# Side-chain swaps in a nanobody against DhaS

The target is the HTH-type DhaKLM operon transcriptional activator DhaS, from Clostridia.

Target sequence: MADSNITKSALASALKELMETTPFAKITVSDICAKCNMNRKSFYYHFKDKFDLVNWIYDVEYLSHVQIGENLIGWDSVLHLCDYFYENKDFYRKVMKVEDQNSFINHFRDIVSPLMEEDIREILGEKTDAEFYVNFFCDAVICAFGRWISQKEPMPPKEFVNMMKSCIKVVAITQERMENE

Starting nanobody, numbered sequentially: QVQLQESGGGLVQAGGSLRLSCTTSGFTSKILNLSWFRQAPGEEREFVGAIIVRDGETYYADSVKGRFTISRDNAKNTFYLQMNSLKTEDTAVYYCAALKLEPAGGLGLSLKFYWGQGTQVTVSS

The two are predicted to dock like this:
Amino acid sequence: MADSNITKSALASALKELMETTPFAKITVSDICAKCNMNRKSFYYHFKDKFDLVNWIYDVEYLSHVQIGENLIGWDSVLHLCDYFYENKDFYRKVMKVEDQNSFINHFRDIVSPLMEEDIREILGEKTDAEFYVNFFCDAVICAFGRWISQKEPMPPKEFVNMMKSCIKVVAITQERMENE
Amino acid sequence: QVQLQESGGGLVQAGGSLRLSCTTSGFTSKILNLSWFRQAPGEEREFVGAIIVRDGETYYADSVKGRFTISRDNAKNTFYLQMNSLKTEDTAVYYCAALKLEPAGGLGLSLKFYWGQGTQVTVSS
Repeated sequence: MADSNITKSALASALKELMETTPFAKITVSDICAKCNMNRKSFYYHFKDKFDLVNWIYDVEYLSHVQIGENLIGWDSVLHLCDYFYENKDFYRKVMKVEDQNSFINHFRDIVSPLMEEDIREILGEKTDAEFYVNFFCDAVICAFGRWISQKEPMPPKEFVNMMKSCIKVVAITQERMENE
Repeated sequence: QVQLQESGGGLVQAGGSLRLSCTTSGFTSKILNLSWFRQAPGEEREFVGAIIVRDGETYYADSVKGRFTISRDNAKNTFYLQMNSLKTEDTAVYYCAALKLEPAGGLGLSLKFYWGQGTQVTVSS
């Protein structure tokens, strides 16, 4: 009896192999299934679409990097994530180039937005309508990240994270100055 | 308050089976995975396996793959480690853990493990 993880791993390997010669946008579920000798029913039993397969690859591969049972605190966790994407940038830059409605990007947004909202309210006050600010900063972070990973020679992850921290610090300083005026 | 509690440990003969349970409570946000670790005397804590909360996928350390199975019962807020074909080298204190994503101020994020107290598994030859 085939293990669900064995089937999913075969689909993931097929996708990665196809991406060596074919742009991700042009790879179909049928192509993936043909590469690993499976039917489309088997794919859709496990994944909604090829982006869901990418999300699975990220979850499994990234979580394996964190499985040592040690906490990653604050911006060290962001750096750890950026290190993973940097090590795998040839794969992820191809996914990031796909047009709108990319469920891979939406997955990250759904995780980060509530947490960012909490931090924004802490900075600007609990009565602040944080929705606009959260959307503004999430869009900026996602865009900056996508641009970073797509460069021919991306800056090292530590440098990128430090630049992101600097951008957030500018907002904090600006707010402080506005309150003092 | 996040709490995890293991049960089901004990003494078992090599080749035997044992099922560990971990009851969870106080989880209100962003749990990424639920996992099992083990620690033999004088050794570092070692990953055994995990279940990803988002999609129910399981993954295992090579040393236990094919012998151990993780499952979850959401109605009981409990997840399990089914251990089959046990070997003497499986002797350890087994811990359940939850990996939680938390805000960290300044728009940073933390990945933090919350741990149970551990349960002893002893496999005799």

Every structure and binding effect here is computed; none has been measured.

1. Claim: the Gly108Leu, Phe113Gln variant binds better than the starting nanobody. Agree or disagree? Prediction: disagree; it binds far worse. In the binder's CDR3 loop, Gly108 originally grazes target Gly74, Trp75 and Asp119, while Phe113 rests on target Gly69 and Glu70. The variant cannot be placed reliably, so crowding at 108 and lost aromatic packing at 113 are only possible explanations.

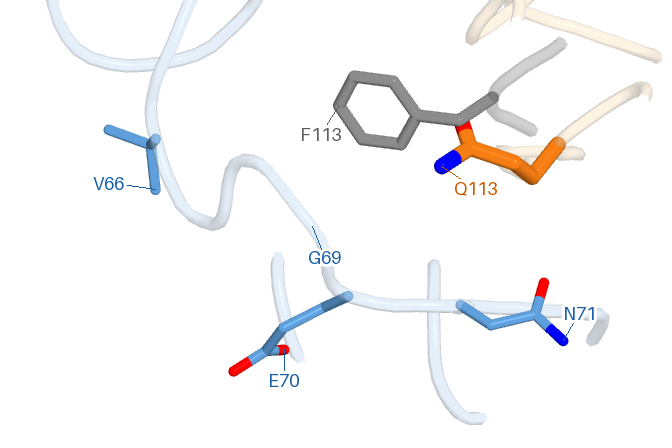
Phe113Gln, with the old side chain gray, the new one orange, and target Val66, Gly69, Glu70 and Asn71 blue. Here and below, any dashes link polar atoms that lie close in one sampled model; the discussion ignores those that don't recur across predictions.

2. Is Asp55Gln bad news for binding? Prediction: no, very good news; binding rises sharply over the start. In CDR2, Asp55 puts a negative charge beside another, Asp59 on a target helix. Neutral Gln55 hydrogen-bonds to that aspartate and packs against both it and target Trp56. Trading repulsion for a hydrogen bond probably explains the gain. This becomes the best design so far.

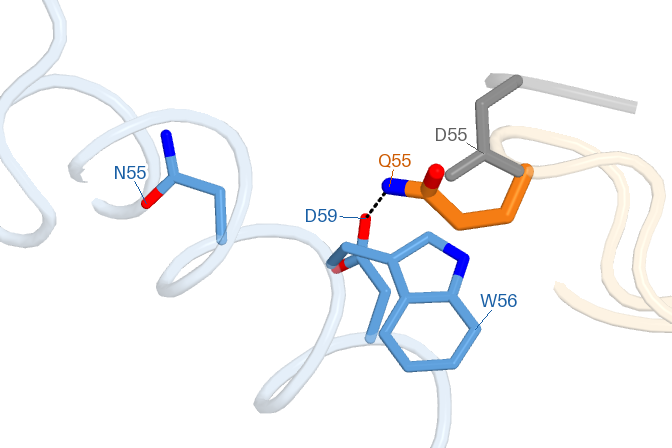
Asp55Gln beside target Asn55, Trp56 and Asp59.

3. Is binding preserved, improved or reduced following Leu107Phe? Prediction: preserved. This CDR3 position keeps its backbone hydrogen bond to target Asp119 and its contact with target Phe137, and the ring adds packing against target Met116, Asp119 and Ile120. The extra contact brings no evident benefit, and Leu107 stays.

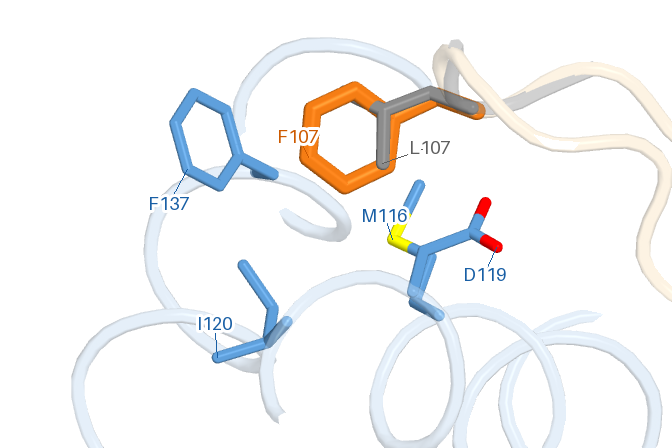
Leu107Phe among target Met116, Asp119, Ile120 and Phe137.

4. Should Gly108Phe and Phe113Asp go forward? Prediction: no; they seem to undermine binding severely. The model gives no trustworthy arrangement for this pair. A ring may not fit where the binder's glycine skims target Trp75 and Asp119, and a short, charged aspartate may be a poor substitute for phenylalanine against target Gln67, Gly69 and Glu70.

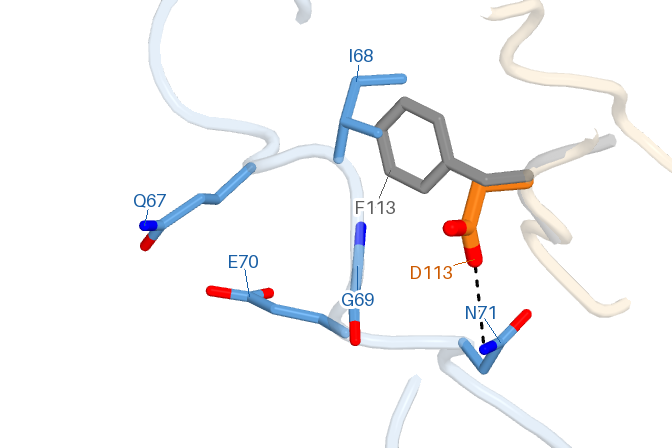
Phe113Asp beside the target loop from Gln67 to Asn71.

5. Would Gly106Met with Phe113Met be a gain or a loss? Prediction: a loss against the best design so far. In CDR3, Met106 makes only glancing contact, as glycine does. Met113 keeps the backbone hydrogen bond to target Asn71 and still meets target Gly69, but gives up target Gln67 and Glu70. A flexible chain may cover this loop less well than a flat ring.

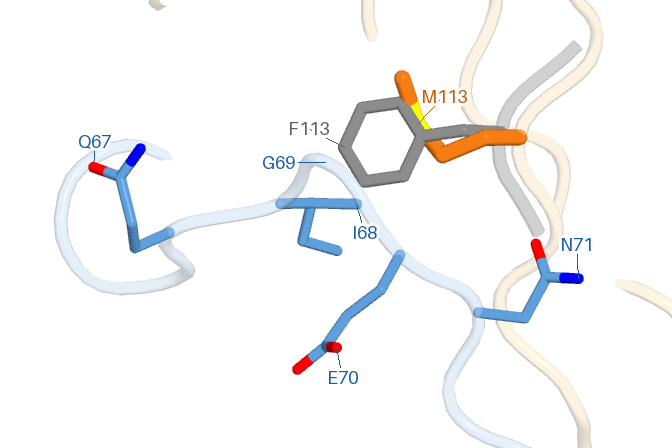
Phe113Met with target Gln67, Gly69, Glu70 and Asn71.

6. What do Gly108Ala and Leu109Phe do to target engagement? Prediction: probably stronger engagement. Ala108 settles against target Gly74 and Trp75. Phe109 retains backbone hydrogen bonds to target Gly74 and Ser77, and trades contact with target Val112 for the helix bearing Ser77, Val78 and Leu81. Both CDR3 swaps plausibly fill nonpolar space, though their shares cannot be separated. Both join the best design so far.

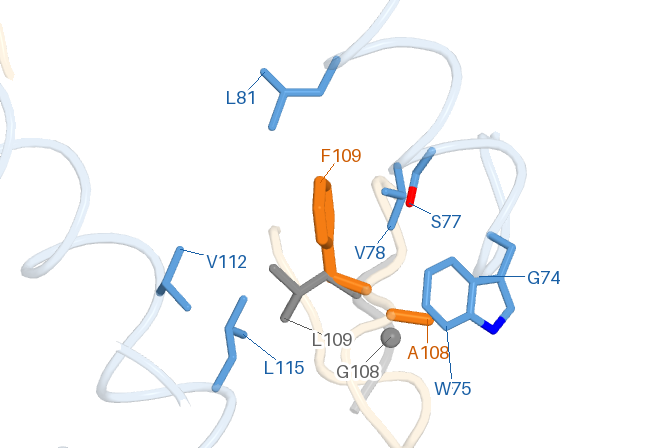
Gly108Ala and Leu109Phe with target Gly74, Trp75, Ser77, Val78 and Leu81.

7. Claim: the Asn33Met, Leu99Val variant beats the best design so far. Agree or disagree? Prediction: disagree; it binds worse. In CDR1, Met33 hardly reaches target Leu63, just like asparagine. In CDR3, Val99 loses leucine's contact with target Val66, perhaps because it is too short. The binder's Phe47 and Tyr59 also part from target Gln67.

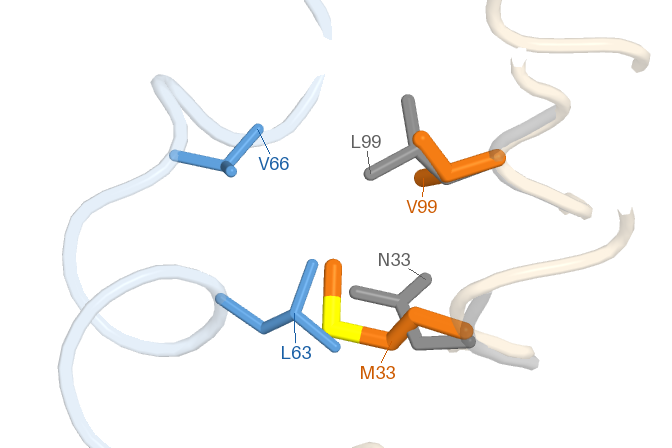
Asn33Met and Leu99Val near target Leu63 and Val66.

8. Are Glu57Gly, Leu99Lys and Leu101Trp bad news for binding? Prediction: yes, binding suffers badly. In CDR2, Gly57 forfeits a salt bridge to target Lys8, a hydrogen bond to target Trp56 and nearby packing. Lys99 exchanges contact with target Val66 for hydrogen bonds to that loop's backbone, and Trp101 extends from target Leu115 to Tyr62 and Ile111. The additions apparently fail to cover the losses, but no single swap can be blamed.

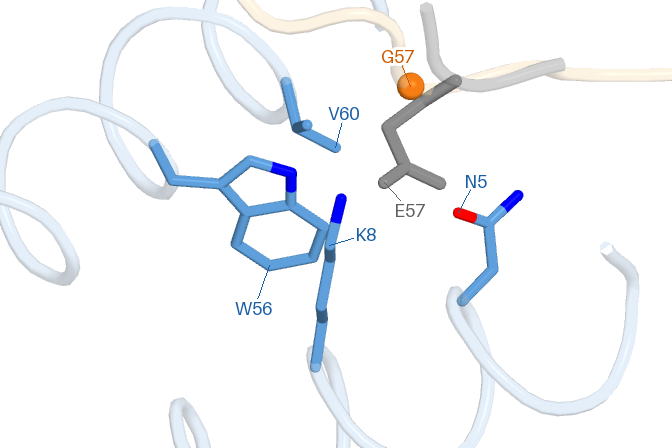
Glu57Gly with target Asn5, Lys8, Trp56 and Val60.

9. Is binding preserved, improved or reduced following Gln55His and Phe113Thr? Prediction: reduced. His55 reproduces glutamine's contacts with target Trp56 and Asp59. Thr113 hydrogen-bonds to the backbone of target Glu70 instead of packing against that residue, and the binder's Phe37 leaves target Gly69. The missing ring is a reasonable suspect, although histidine may contribute.

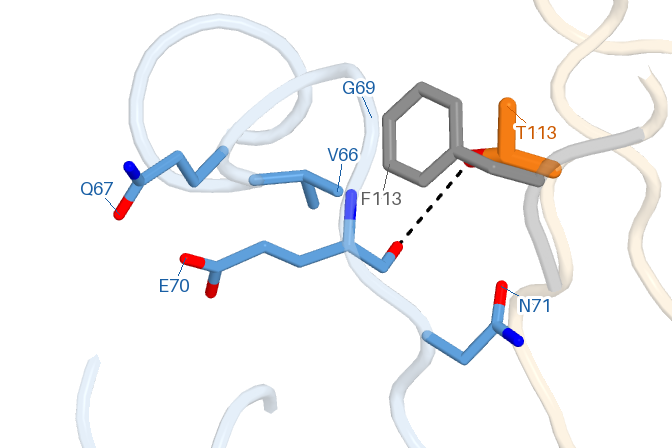
Phe113Thr near target Gln67, Gly69, Glu70 and Asn71.

10. Should Leu32Thr, Leu99Val and Ser110Leu go forward? Prediction: no; they seem to weaken binding greatly. Thr32 in CDR1 still meets target Leu63, but Val99 only brushes target Val66. Leu110 lies against target Leu72 and Ile73 and loses serine's hydrogen bond to the backbone of target Gly74. A looser hold on this target loop could explain the drop.

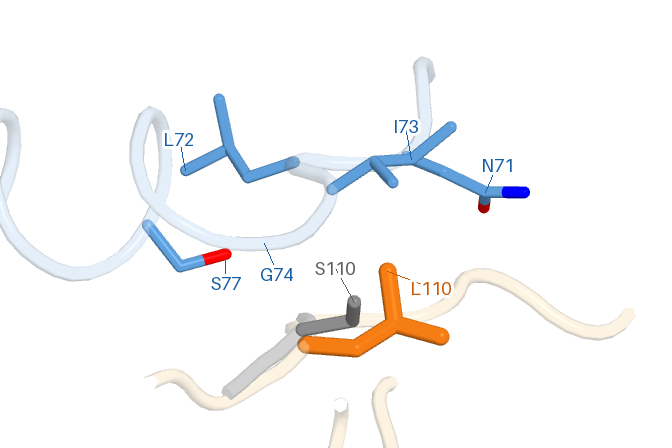
Ser110Leu beside target Leu72, Ile73 and Gly74.

11. Would Asn33Thr, Tyr59Asn and Lys112Ile be a gain or a loss? Prediction: a gain. Thr33 makes fuller contact with target Leu63, perhaps through its methyl group, and the binder's Leu111 picks up target Val66. Yet Asn59 in CDR2 lets go of target Gln67, and Ile112 in CDR3 keeps target Asn71 but loses Ile73. The contacts alone do not explain the result. All three swaps enter the best design so far.

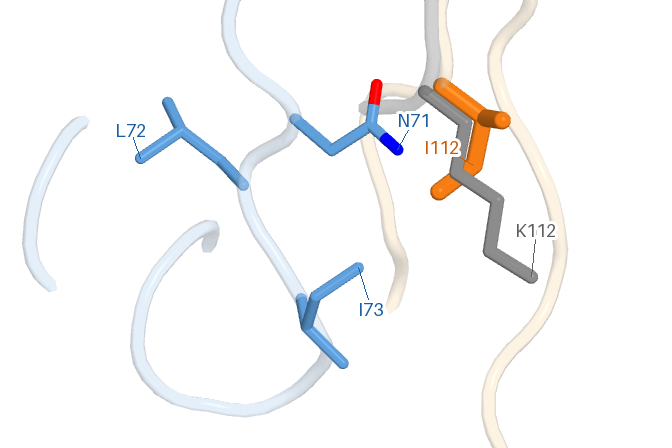
Lys112Ile with target Asn71, Leu72 and Ile73.

12. What does Leu107Trp do to target engagement? Prediction: probably no change. Leucine contacts target Val141 and Ile168; tryptophan adds target Trp75, Phe137, Met164 and Cys167. As with phenylalanine here, a larger hydrophobic footprint offers no advantage, which suggests that leucine is already enough. It stays.

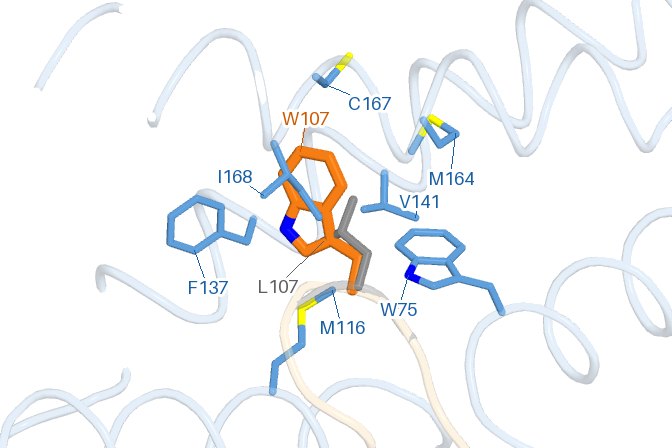
Leu107Trp among target Trp75, Phe137, Val141, Met164, Cys167 and Ile168.

13. Claim: the Glu57Met, Pro103Ser variant beats the best design so far. Agree or disagree? Prediction: disagree; it is about equal. Met57 loses the salt bridge to target Lys8 but lies along target Asn5, Trp56 and Val60. In CDR3, Ser103 replaces proline's packing against target Leu115 and Glu118 with a hydrogen bond to target Asp119. These trades may balance, so the salt bridge looks replaceable. Neither swap is kept.

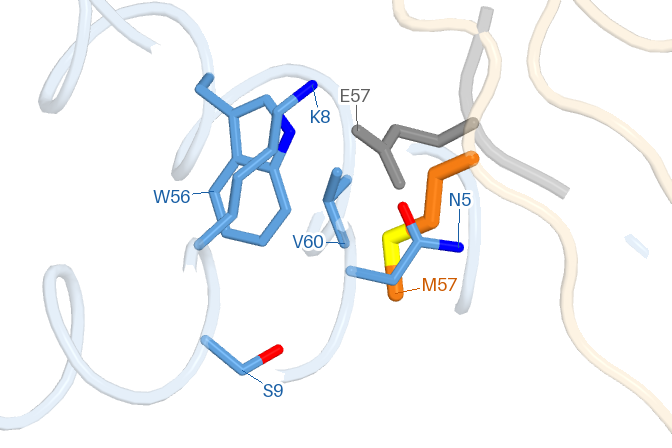
Glu57Met beside target Asn5, Lys8, Trp56 and Val60.

14. Are Glu57Asp, Pro103Asn and Phe109Asp bad news for binding? Prediction: yes, binding suffers. Asp57 preserves the salt bridge, and Asn103 hydrogen-bonds to target Asp119 and Glu122. Asp109, however, loses the ring's packing against target Ser77, Val78 and Leu81, along with the backbone bond to target Gly74. It also brings negative charge near target Asp119, making it the likeliest cause.

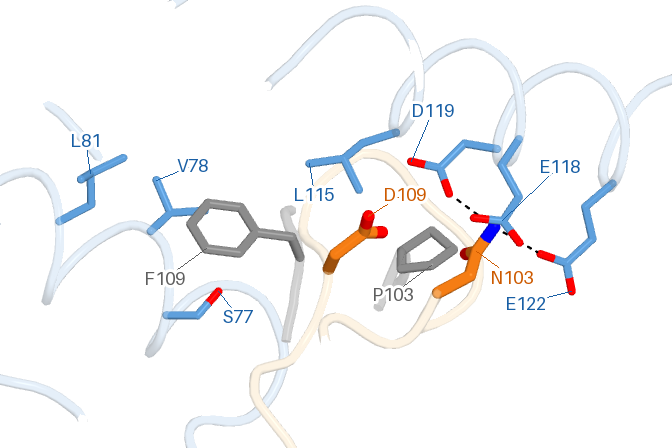
Phe109Asp and Pro103Asn with target Val78, Leu81, Asp119 and Glu122.

15. Is binding preserved, improved or reduced following Arg54Met, Ser110His and Ile112His? Prediction: reduced. In CDR2, Met54 loses arginine's salt bridge to target Asp59 and most contact with target His107 and Ile111. His110 maintains the hydrogen bond to target Gly74, and His112 adds one to target Asn71. That points toward the lost arginine, without isolating it.

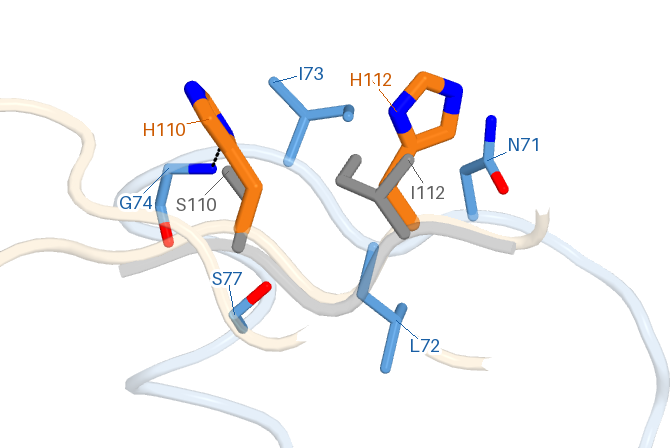
Ser110His and Ile112His beside target Asn71, Ile73 and Gly74.

The best design overall is variant 11, carrying Asn33Thr, Asp55Gln, Tyr59Asn, Gly108Ala, Leu109Phe and Lys112Ile. It is predicted to bind far better than the start, through a confidently modelled interface.

Final sequence: QVQLQESGGGLVQAGGSLRLSCTTSGFTSKILTLSWFRQAPGEEREFVGAIIVRQGETNYADSVKGRFTISRDNAKNTFYLQMNSLKTEDTAVYYCAALKLEPAGGLAFSLIFYWGQGTQVTVSS

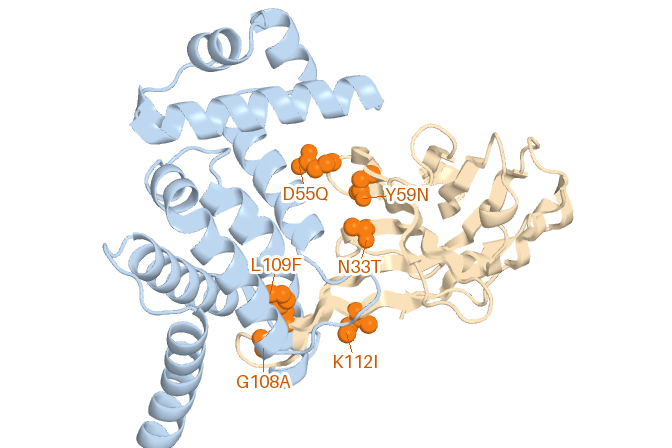
The final complex, with the target pale blue, the binder pale orange, and side chains that differ from the start as orange spheres.

What does DhaS want from a binder? In CDR2, the predictions most clearly favor a neutral hydrogen-bonding partner, Gln55, beside target Asp59. They also lean toward positive Arg54 for that same aspartate, and a side chain at 57, glutamate or methionine, that reaches target Trp56.

In CDR3, binder residues 109, 111 and 113 use their backbones to hold the target loop around Asn71 to Gly74. The favored side chains are small Ala108, aromatic Phe109 and Phe113, hydrogen-bonding Ser110, and nonpolar Leu99 reaching target Val66, with Thr33 from CDR1 against target Leu63. These preferences come from combined swaps and remain inferences.

The predictions argue against negative charge at binder positions 55 and 109, bulk at 108, shortening at 99 and removing the ring at 113. Enlarging Leu107 is tolerated but brings no expected gain.